Mutating an antibody against an ArnR1-like protein

The target is an archaeal ArnR1-like winged helix-turn-helix domain-containing protein, possibly one domain of it: MTRDRRSKLDLYADILEAIKEKSRKTHIVYKANLNFKRCEDYLQELKDNGLIKVKAHSPLQWDVTEKGKEFLEKYDQLRDLLPR

The starting antibody Fv, with heavy (HC) and light (LC) chains each numbered sequentially: VH: QVQLQESGPGLVKPSQTLSLSCTVSGGSVISLEHSWSWIRQYPGKGLEWIGYIMVFDLTFYNPSLKSRITISQHTSENQFSLKLNSVTVADTAVYYCARKEEFDDDEDPADIWGQGTMVTVSS VL: QSVLTQPPSASGSPGQSVTISCTGTSSDIDLLKYVSWYQHHPGKAPKLIISEVSNRQSGVPDRFSGSKSGNTASLTVSGLQAEDEAEYYCSSSPSSSKYVFGGGTKLTVL

The predicted pose of the binder on its target:
């Protein structure tokens, strides 16, 4: 029904790109168009999968890991082959 | 029509590793919009979600089982698998594999299930 | 953690209507935002019948309907038939790591 929905993978790619610009939560929520309540869950999932790591604690900030950069490259390649 | 089929041993001894495979037919295990789940049903009880995997080896595990679970994709065989370490009789269940859509507004259900395979943990 | 509570059993005679409830805890108001229902005949694969509270899946008869009011989702089976005898599960996924099922309801057709 709602074909304007982005996949979870697209959402993760958007989060990683937002972190590369600025690693503050409010920026990530704005740039990746996230639900504020769910933002912490998404970041924890990316951390658990090794795509991001904590950069600072006060305030909480993240960096994209080398695995996260590789994810973005593979994602871009696959999206070029399997567009929406 | 996408179909899922579980395979693996029906009997496993305590302390061993339970290993199951799920074969995907009529579609590809590589998907930007789907995840591949393991779910189990205890004898006489309800369903329990075990975990799921997305492309690029992104995994999501039930916290109560996380320390014992490994879910993997096997792209060349068009399969995904479950390993559950250190099993006890409490792990006796029917194990299902299932497909789920993954959208950013969440709450998409498991729309395709396998037939299930009974696994008994016994000495 | 949030829990979905279903009655363990329900019954009705052929042609009657039966409603199966799925109640969430009051501490998580988003738990029932998108409830799904599964039908499970023993020995067969579980079948998704309702998604997004009320969205009937392809091939599912019109006599199956879903609704939500407050903290309770409901599956109603009208015009009850013998083949409707099965176990019914509600589910919700409040986050990527919290996919939960109700305890299941065994529907008996008398």
């Amino acid at each position: 029904m709602t074909r304007d929905r982005r996949s979870k993978l697209d959402l993760y790619a958007d989060i990683l790109e937002a972190i590369k610009e600025k690693s503050r939560k409010t920026h990530i929520v704005y740039k990746a168009n996230l639900n504020f309540k769910r933002c912490e869950d998404y970041l924890q999932e990316l951390k658990d999968n090794g795509l991001i790591k904590v950069k600072a604690h006060s305030p909480l900030q993240w960096d994209v890991t080398e695995k996260g950069k590789e994810f973005l490259e593979k994602y871009d390649q696959l999206r070029d082959l399997l567009p929406r | 029509q996408v179909q899922l089929q579980e395979s693996g041993p029906g009997l496993v001894k305590p302390s061993q590793t339970l290993s199951l495979s799920c074969t995907v037919s009529g579609g590809s295990v590589i998907s930007l919009e789907h995840s591949w789940s393991w779910i189990r049903q205890y004898p006489g009880k309800g369903l329990e979600w075990i975990g799921y995997i997305m492309v690029f080896d992104l995994t999501f595990y039930n916290p109560s089982l996380k320390s014992r679970i490994t879910i993997s994709q096997h792209t060349s065989e068009n399969q995904f698998s479950l390993k559950l370490n250190s099993v006890t009789v409490a792990d006796t269940a029917v194990y299902y594999c299932a497909r789920k859509e993954e959208f950013d507004d969440d709450e998409d259900p498991a729309d395709i299930w396998g037939q299930g395979t009974m696994v008994t943990v016994s000495s | 953690q949030s829990v979905l509570t279903q009655p363990p059993s329900a019954s009705g005679s052929p042609g009657q209507s039966v409603t199966i409830s799925c109640t969430g805890t009051s501490s998580d108001i988003d738990l029932l935002k998108y409830v799904s229902w599964y039908q499970h005949h023993p020995g067969k694969a579980p079948k998704l019948i309702i998604s997004e509270v009320s969205n009937r899946q392809s091939g599912v008869p019109d006599r199956f309907s879903g609704s939500k009011s407050g903290n309770t989702a409901s599956l109603t089976v009208s015009g009850l038939q013998a083949e409707d005898e099965a176990e019914y599960y509600c589910s919700s996924s409040p986050s990527s790591s919290k996919y939960v099922f109700g305890g299941g309801t065994k529907l008996t057709v008398l």

None of these binders was made or tested, so all structures and binding effects are predictions.

1. Suppose asparagine stood in place of both HC Leu58 and LC Ser96. Would the starting design, our first reference, become a poorer binder? Yes, a far poorer one, by prediction. HC Leu58 packs against target Tyr12, Asn49, Leu51 and Phe71, while LC Ser96 hydrogen-bonds to target Lys8 and Glu45. The variant cannot be placed reliably on the target, so its new contacts are unknown.

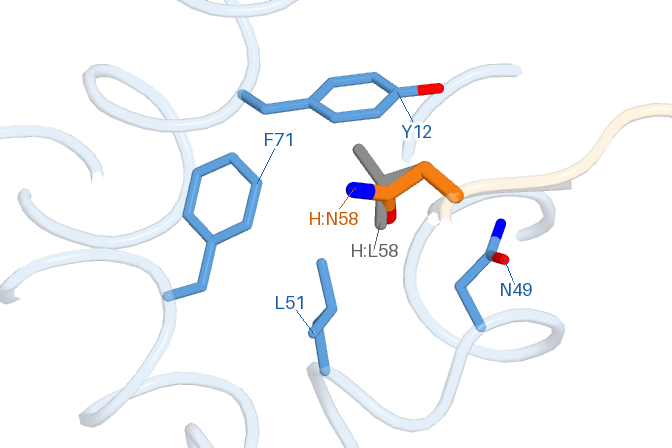
Asparagine (orange) in place of HC Leu58 (gray), with target Tyr12, Asn49, Leu51 and Phe71 (blue). Dashes in these pictures mark polar contacts in a single prediction; the discussion ignores those that don't recur across predictions.

2. Would isoleucine in place of HC Leu58 make binding weaker than the reference, or stronger? Probably neither; the predictions are roughly equal. Isoleucine keeps target Tyr12, Asn49 and Phe71, apparently preserving enough hydrophobic packing, although the contact with target Leu51 and a salt bridge from HC Lys66 to target Asp48 disappear.

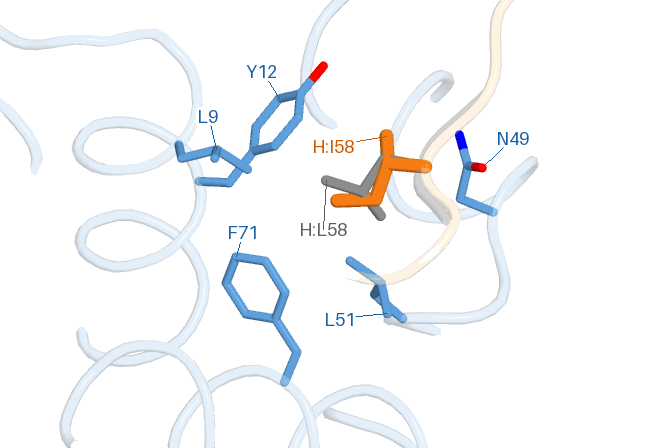
Isoleucine in place of HC Leu58, with target Tyr12, Asn49, Leu51 and Phe71.

3. Does binding improve or worsen with asparagine in place of HC Leu58, histidine in place of HC Thr59, threonine in place of HC Glu102 and tyrosine in place of LC Glu52? It is predicted to worsen. HC Asn58 retains only target Asn49, and HC Thr102 loses the salt bridge and backbone hydrogen bond to target Lys8. Either loss could matter. HC His59 keeps its backbone bond to target Asn49, and LC Tyr52 only grazes the target.

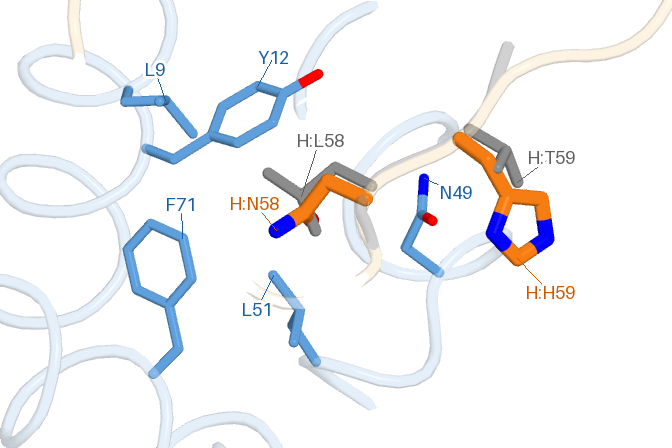
Asparagine and histidine in place of HC Leu58 and Thr59, with target Tyr12, Asn49 and Phe71.

4. Suppose we had isoleucine in place of HC Leu32 and methionine in place of HC Leu58. Would this be a poorer binder? No, it is predicted to be better, and becomes the reference. HC Ile32 still meets target Leu9, Leu78, Arg79 and Leu82, and HC Met58 keeps leucine's partners. The contacts do not explain the gain.

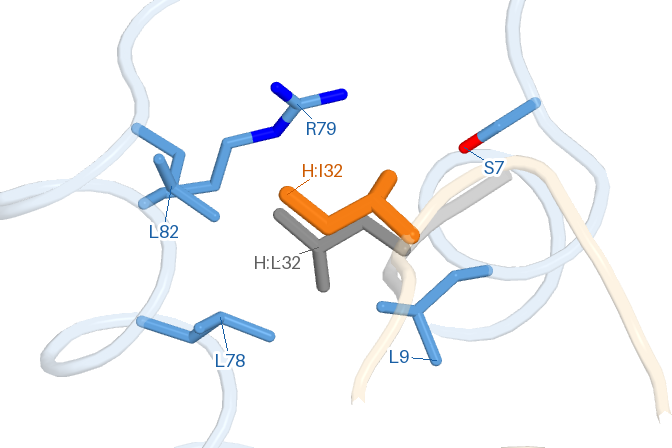
Isoleucine in place of HC Leu32, with target Leu9, Leu78, Arg79 and Leu82.

5. Would binding be weaker or stronger with leucine in place of HC Ile32, glutamine in place of HC Glu102, glutamate in place of HC Asp104 and tyrosine in place of HC Glu107? Stronger, the prediction says, and all four carry forward. HC Gln102 trades its salt bridge to target Lys8 for packing but keeps the backbone bond. HC Glu104 preserves the salt bridge to target Arg6, while HC Tyr107 gives up one to target Arg3. A new backbone hydrogen bond from HC Asp105 to target Arg38 may help, but no single mutation can be credited.

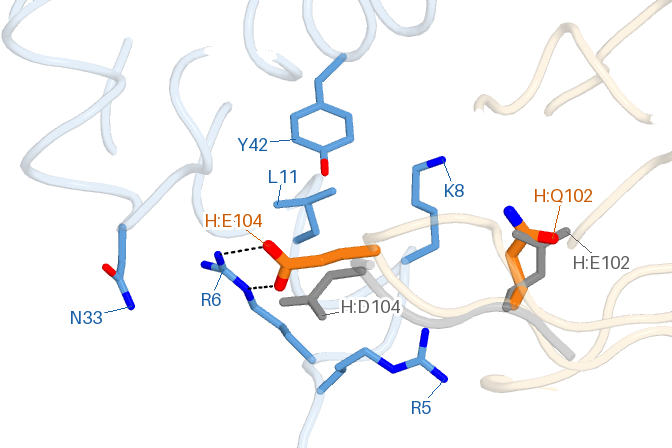
Glutamate and glutamine in place of HC Asp104 and Glu102, with target Arg6, Lys8, Leu11 and Tyr42.

6. Can you tell whether tryptophan in place of HC Glu104 improves or worsens binding? It worsens predicted binding. The ring adds packing against target Arg5, Leu34 and Tyr42, but the salt bridge to target Arg6 goes, as does that between HC Asp106 and target Arg38. Charge pairing seems worth more here than bulk.

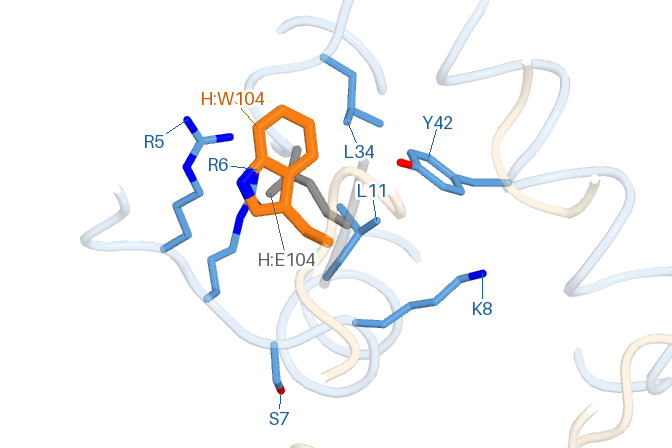
Tryptophan in place of HC Glu104, with target Arg5, Arg6, Leu34 and Tyr42.

7. Suppose we had leucine in place of both HC Met58 and HC Glu101, tyrosine in place of HC Phe103 and aspartate in place of HC Glu104. Would binding suffer? No, it is modelled as about equal, and the reference stays. HC Leu58 keeps the same partners, HC Tyr103 still lies against target Arg5, and HC Asp104 still pairs with target Arg6. These mutations conserve chemistry, while HC position 101 has no stable contact either way.

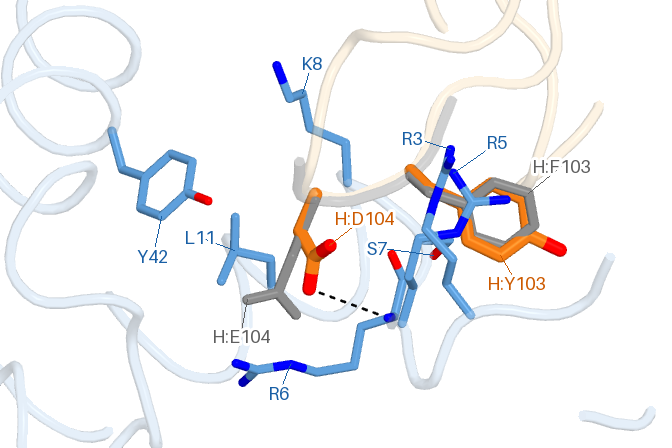
Aspartate and tyrosine in place of HC Glu104 and Phe103, with target Arg5, Arg6 and Ser7.

8. Would the variant with glutamine in place of both HC Met58 and HC Phe103 bind more weakly or more strongly? More weakly, by prediction. HC Gln58 loses target Tyr12, and HC Gln103 loses target Arg3 and Ser7, keeping only Arg5. Polar amides probably replace these hydrophobic surfaces poorly, though their effects cannot be separated.

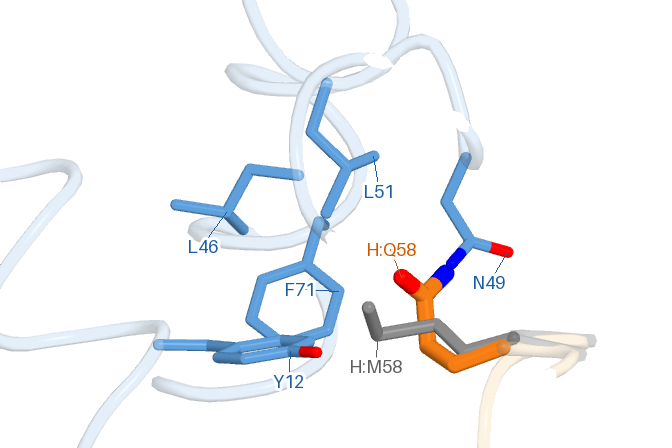
Glutamine in place of HC Met58, with target Tyr12, Asn49, Leu51 and Phe71.

9. Does binding improve or worsen with valine in place of HC Met54, tyrosine in place of HC Phe56, alanine in place of HC Asp106 and histidine in place of LC Ser96? It is predicted to worsen greatly. HC Val54 no longer reaches target Lys8, HC Tyr56 loses target Leu9, Tyr75 and Leu78, and HC Ala106 cannot form the salt bridges to target Lys8 and Arg38. New hydrogen bonds from HC Tyr56 and LC His96 apparently fail to compensate.

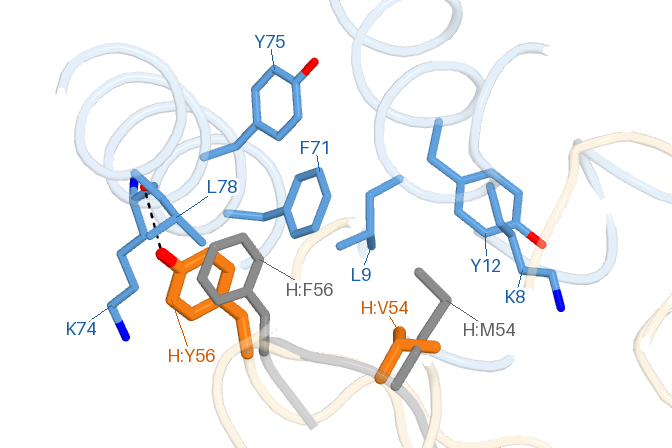
Tyrosine and valine in place of HC Phe56 and Met54, with target Lys8, Leu9, Tyr75 and Leu78.

10. Suppose we had serine in place of HC Glu33, aspartate in place of HC Met54, tyrosine in place of HC Glu104 and tryptophan in place of HC Asp105. Would this be a poorer binder? Yes, it is computed to be far poorer. The aromatic rings reach target Leu34 but forfeit the acids' salt bridges to target Arg6 and Arg5. HC Asp106 switches from target Lys8 and Arg38 to Arg5, and HC Asp54 merely brushes target Leu9. Both charge pairing and hydrophobic packing appear to suffer.

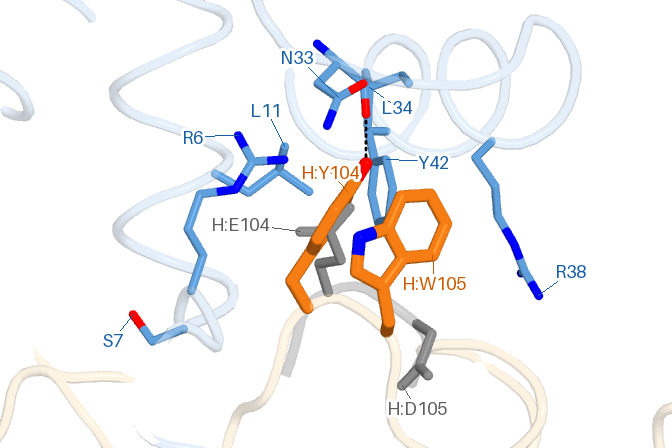
Tyrosine and tryptophan in place of HC Glu104 and Asp105, with target Arg6, Leu34, Arg38 and Tyr42.

11. Would isoleucine in place of HC Met58 make binding weaker or stronger? Stronger, by prediction, and this variant becomes the reference. Isoleucine holds target Tyr12, Asn49 and Phe71 but releases Leu51. Elsewhere, HC Ile30 gains target Leu78 and HC Leu32 gains target Arg79, while HC Phe56 loses target Leu9. A branched side chain may fit more firmly than flexible methionine, although isoleucine shows no advantage over leucine in variant 2.

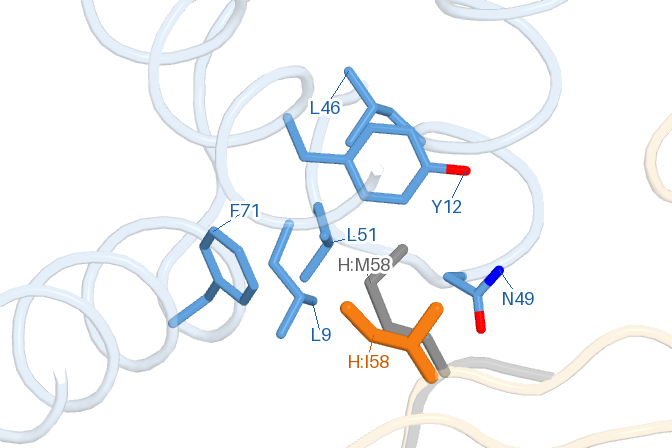
Isoleucine in place of HC Met58, with target Tyr12, Asn49, Leu51 and Phe71.

12. Does binding improve or worsen with isoleucine in place of HC Ser31, tyrosine in place of HC Leu32, phenylalanine in place of HC Val55 and aspartate in place of LC Ser96? It is expected to worsen. HC Phe55 takes over target Tyr75 and Leu78 from HC Phe56, suggesting that the rings compete for one surface. HC Tyr32 exchanges target Arg79 for Ser7, and LC Asp96 loses the hydrogen bond to target Glu45, plausibly through repulsion.

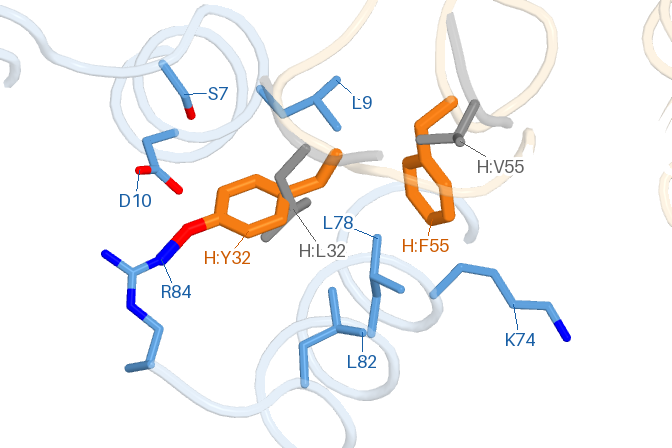
Tyrosine and phenylalanine in place of HC Leu32 and Val55, with target Ser7, Leu9, Leu78 and Leu82.

13. Suppose we had tyrosine in place of HC Ile58 and asparagine in place of HC Asp106. Would binding be poorer? Yes, far poorer in the prediction. Tyrosine keeps isoleucine's partners and adds target Leu51 and a hydrogen bond to the backbone of target Glu45. Asparagine reduces the salt bridges with target Lys8 and Arg38 to a hydrogen bond with Lys8. The lost charge is a likely cause, but tyrosine's bulk may contribute.

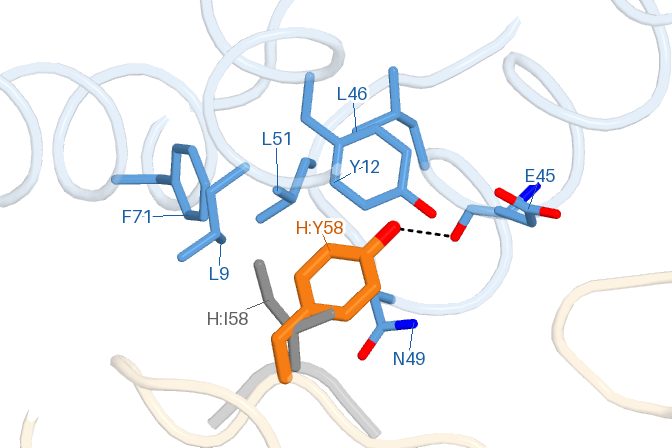
Tyrosine in place of HC Ile58, with target Tyr12, Glu45, Leu51 and Phe71.

14. Would arginine in place of HC Ile58 make binding weaker or stronger? Much weaker, as modelled. Arginine hydrogen-bonds to target Asn49 but loses target Tyr12 and brings its positive charge near target Lys67. This largely hydrophobic patch seems ill suited to a cation.

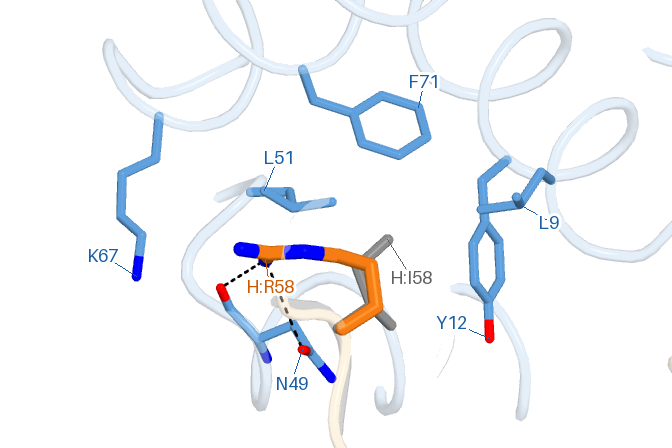
Arginine in place of HC Ile58, with target Tyr12, Asn49, Lys67 and Phe71.

15. Can you tell whether threonine in place of HC Asp57, with glycine in place of LC Pro94, improves or worsens binding? Neither; the prediction looks neutral, and the reference stays. Both original residues only skim the target, which may explain the tolerance. HC Asp106 loses its salt bridge to target Lys8 but also escapes the like charge of target Glu45.

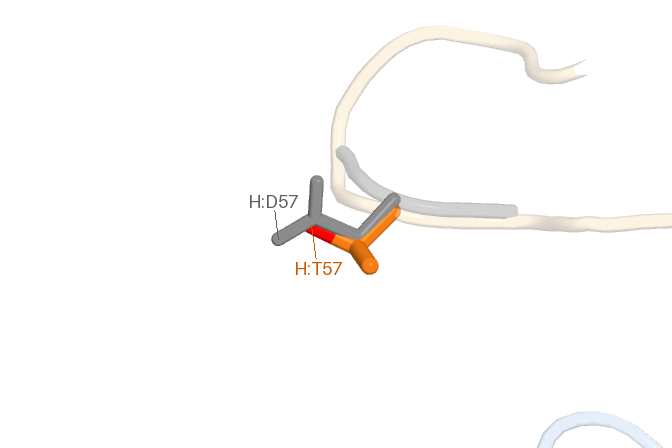
Threonine in place of HC Asp57, with no target residue near enough to draw.

16. Suppose we had glutamine in place of HC Thr59 and glutamate in place of LC Ser96. Would this be a poorer binder? Yes, it is predicted to be poorer. HC Gln59 keeps the backbone bond to target Asn49. LC Glu96 gains a salt bridge to target Lys8 but replaces serine's hydrogen bond to target Glu45 with a probably unfavorable meeting of like charges. HC Asp108 also loses its salt bridge to target Arg5.

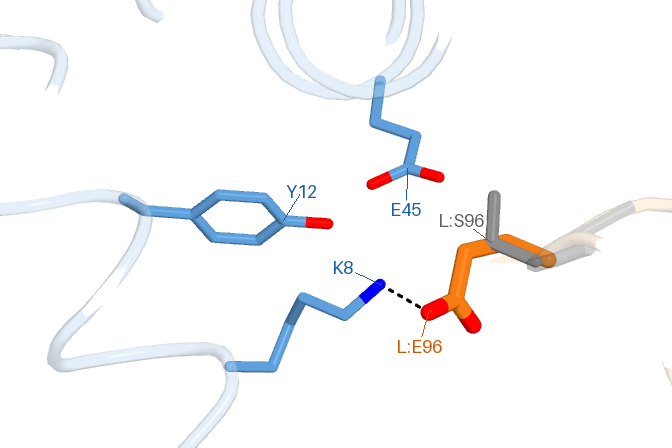
Glutamate in place of LC Ser96, with target Lys8, Tyr12 and Glu45.

The best design overall is variant 11: VH: QVQLQESGPGLVKPSQTLSLSCTVSGGSVISLEHSWSWIRQYPGKGLEWIGYIMVFDITFYNPSLKSRITISQHTSENQFSLKLNSVTVADTAVYYCARKEQFEDDYDPADIWGQGTMVTVSS VL: QSVLTQPPSASGSPGQSVTISCTGTSSDIDLLKYVSWYQHHPGKAPKLIISEVSNRQSGVPDRFSGSKSGNTASLTVSGLQAEDEAEYYCSSSPSSSKYVFGGGTKLTVL

It differs from the start by HC Ile58, Gln102, Glu104 and Tyr107, and is predicted to bind far better, with a confidently modelled interface.

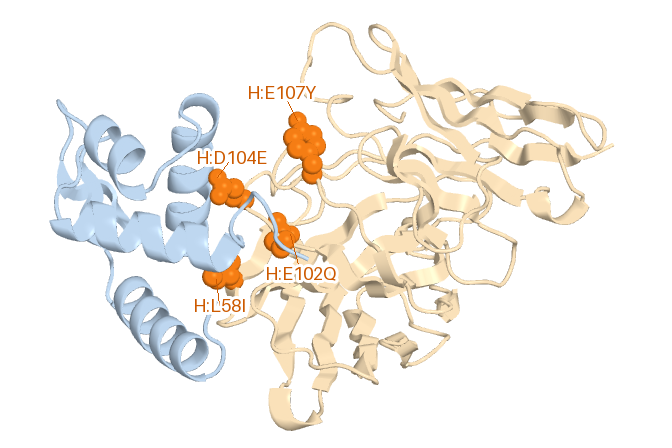
The final complex, with the target pale blue, the binder pale orange and side chains that differ from the start as orange spheres.

Against this target, the predictions favor hydrophobic packing on its helices alongside acids facing its basic residues. HC Leu32, Met54, Val55 and Phe56 cover the surface around target Leu9 and Leu78. HC position 58 does best with a medium-sized nonpolar side chain, such as isoleucine, against target Tyr12 and Phe71. Acids at HC positions 104, 105 and 106 pair with target Arg6, Arg5, and Lys8 and Arg38, respectively, while the backbone of HC positions 102 and 104 bonds to the target's backbone. An aromatic ring suits HC position 103, and a small, neutral serine suits LC position 96 beside target Glu45.

The predictions disfavor arginine at HC position 58 and tryptophan at HC position 104. Less directly, since these mutations come in combinations, they also discourage amides at HC position 58, neutralizing HC Asp106, extra bulk beside HC Phe56, and an acid at LC position 96.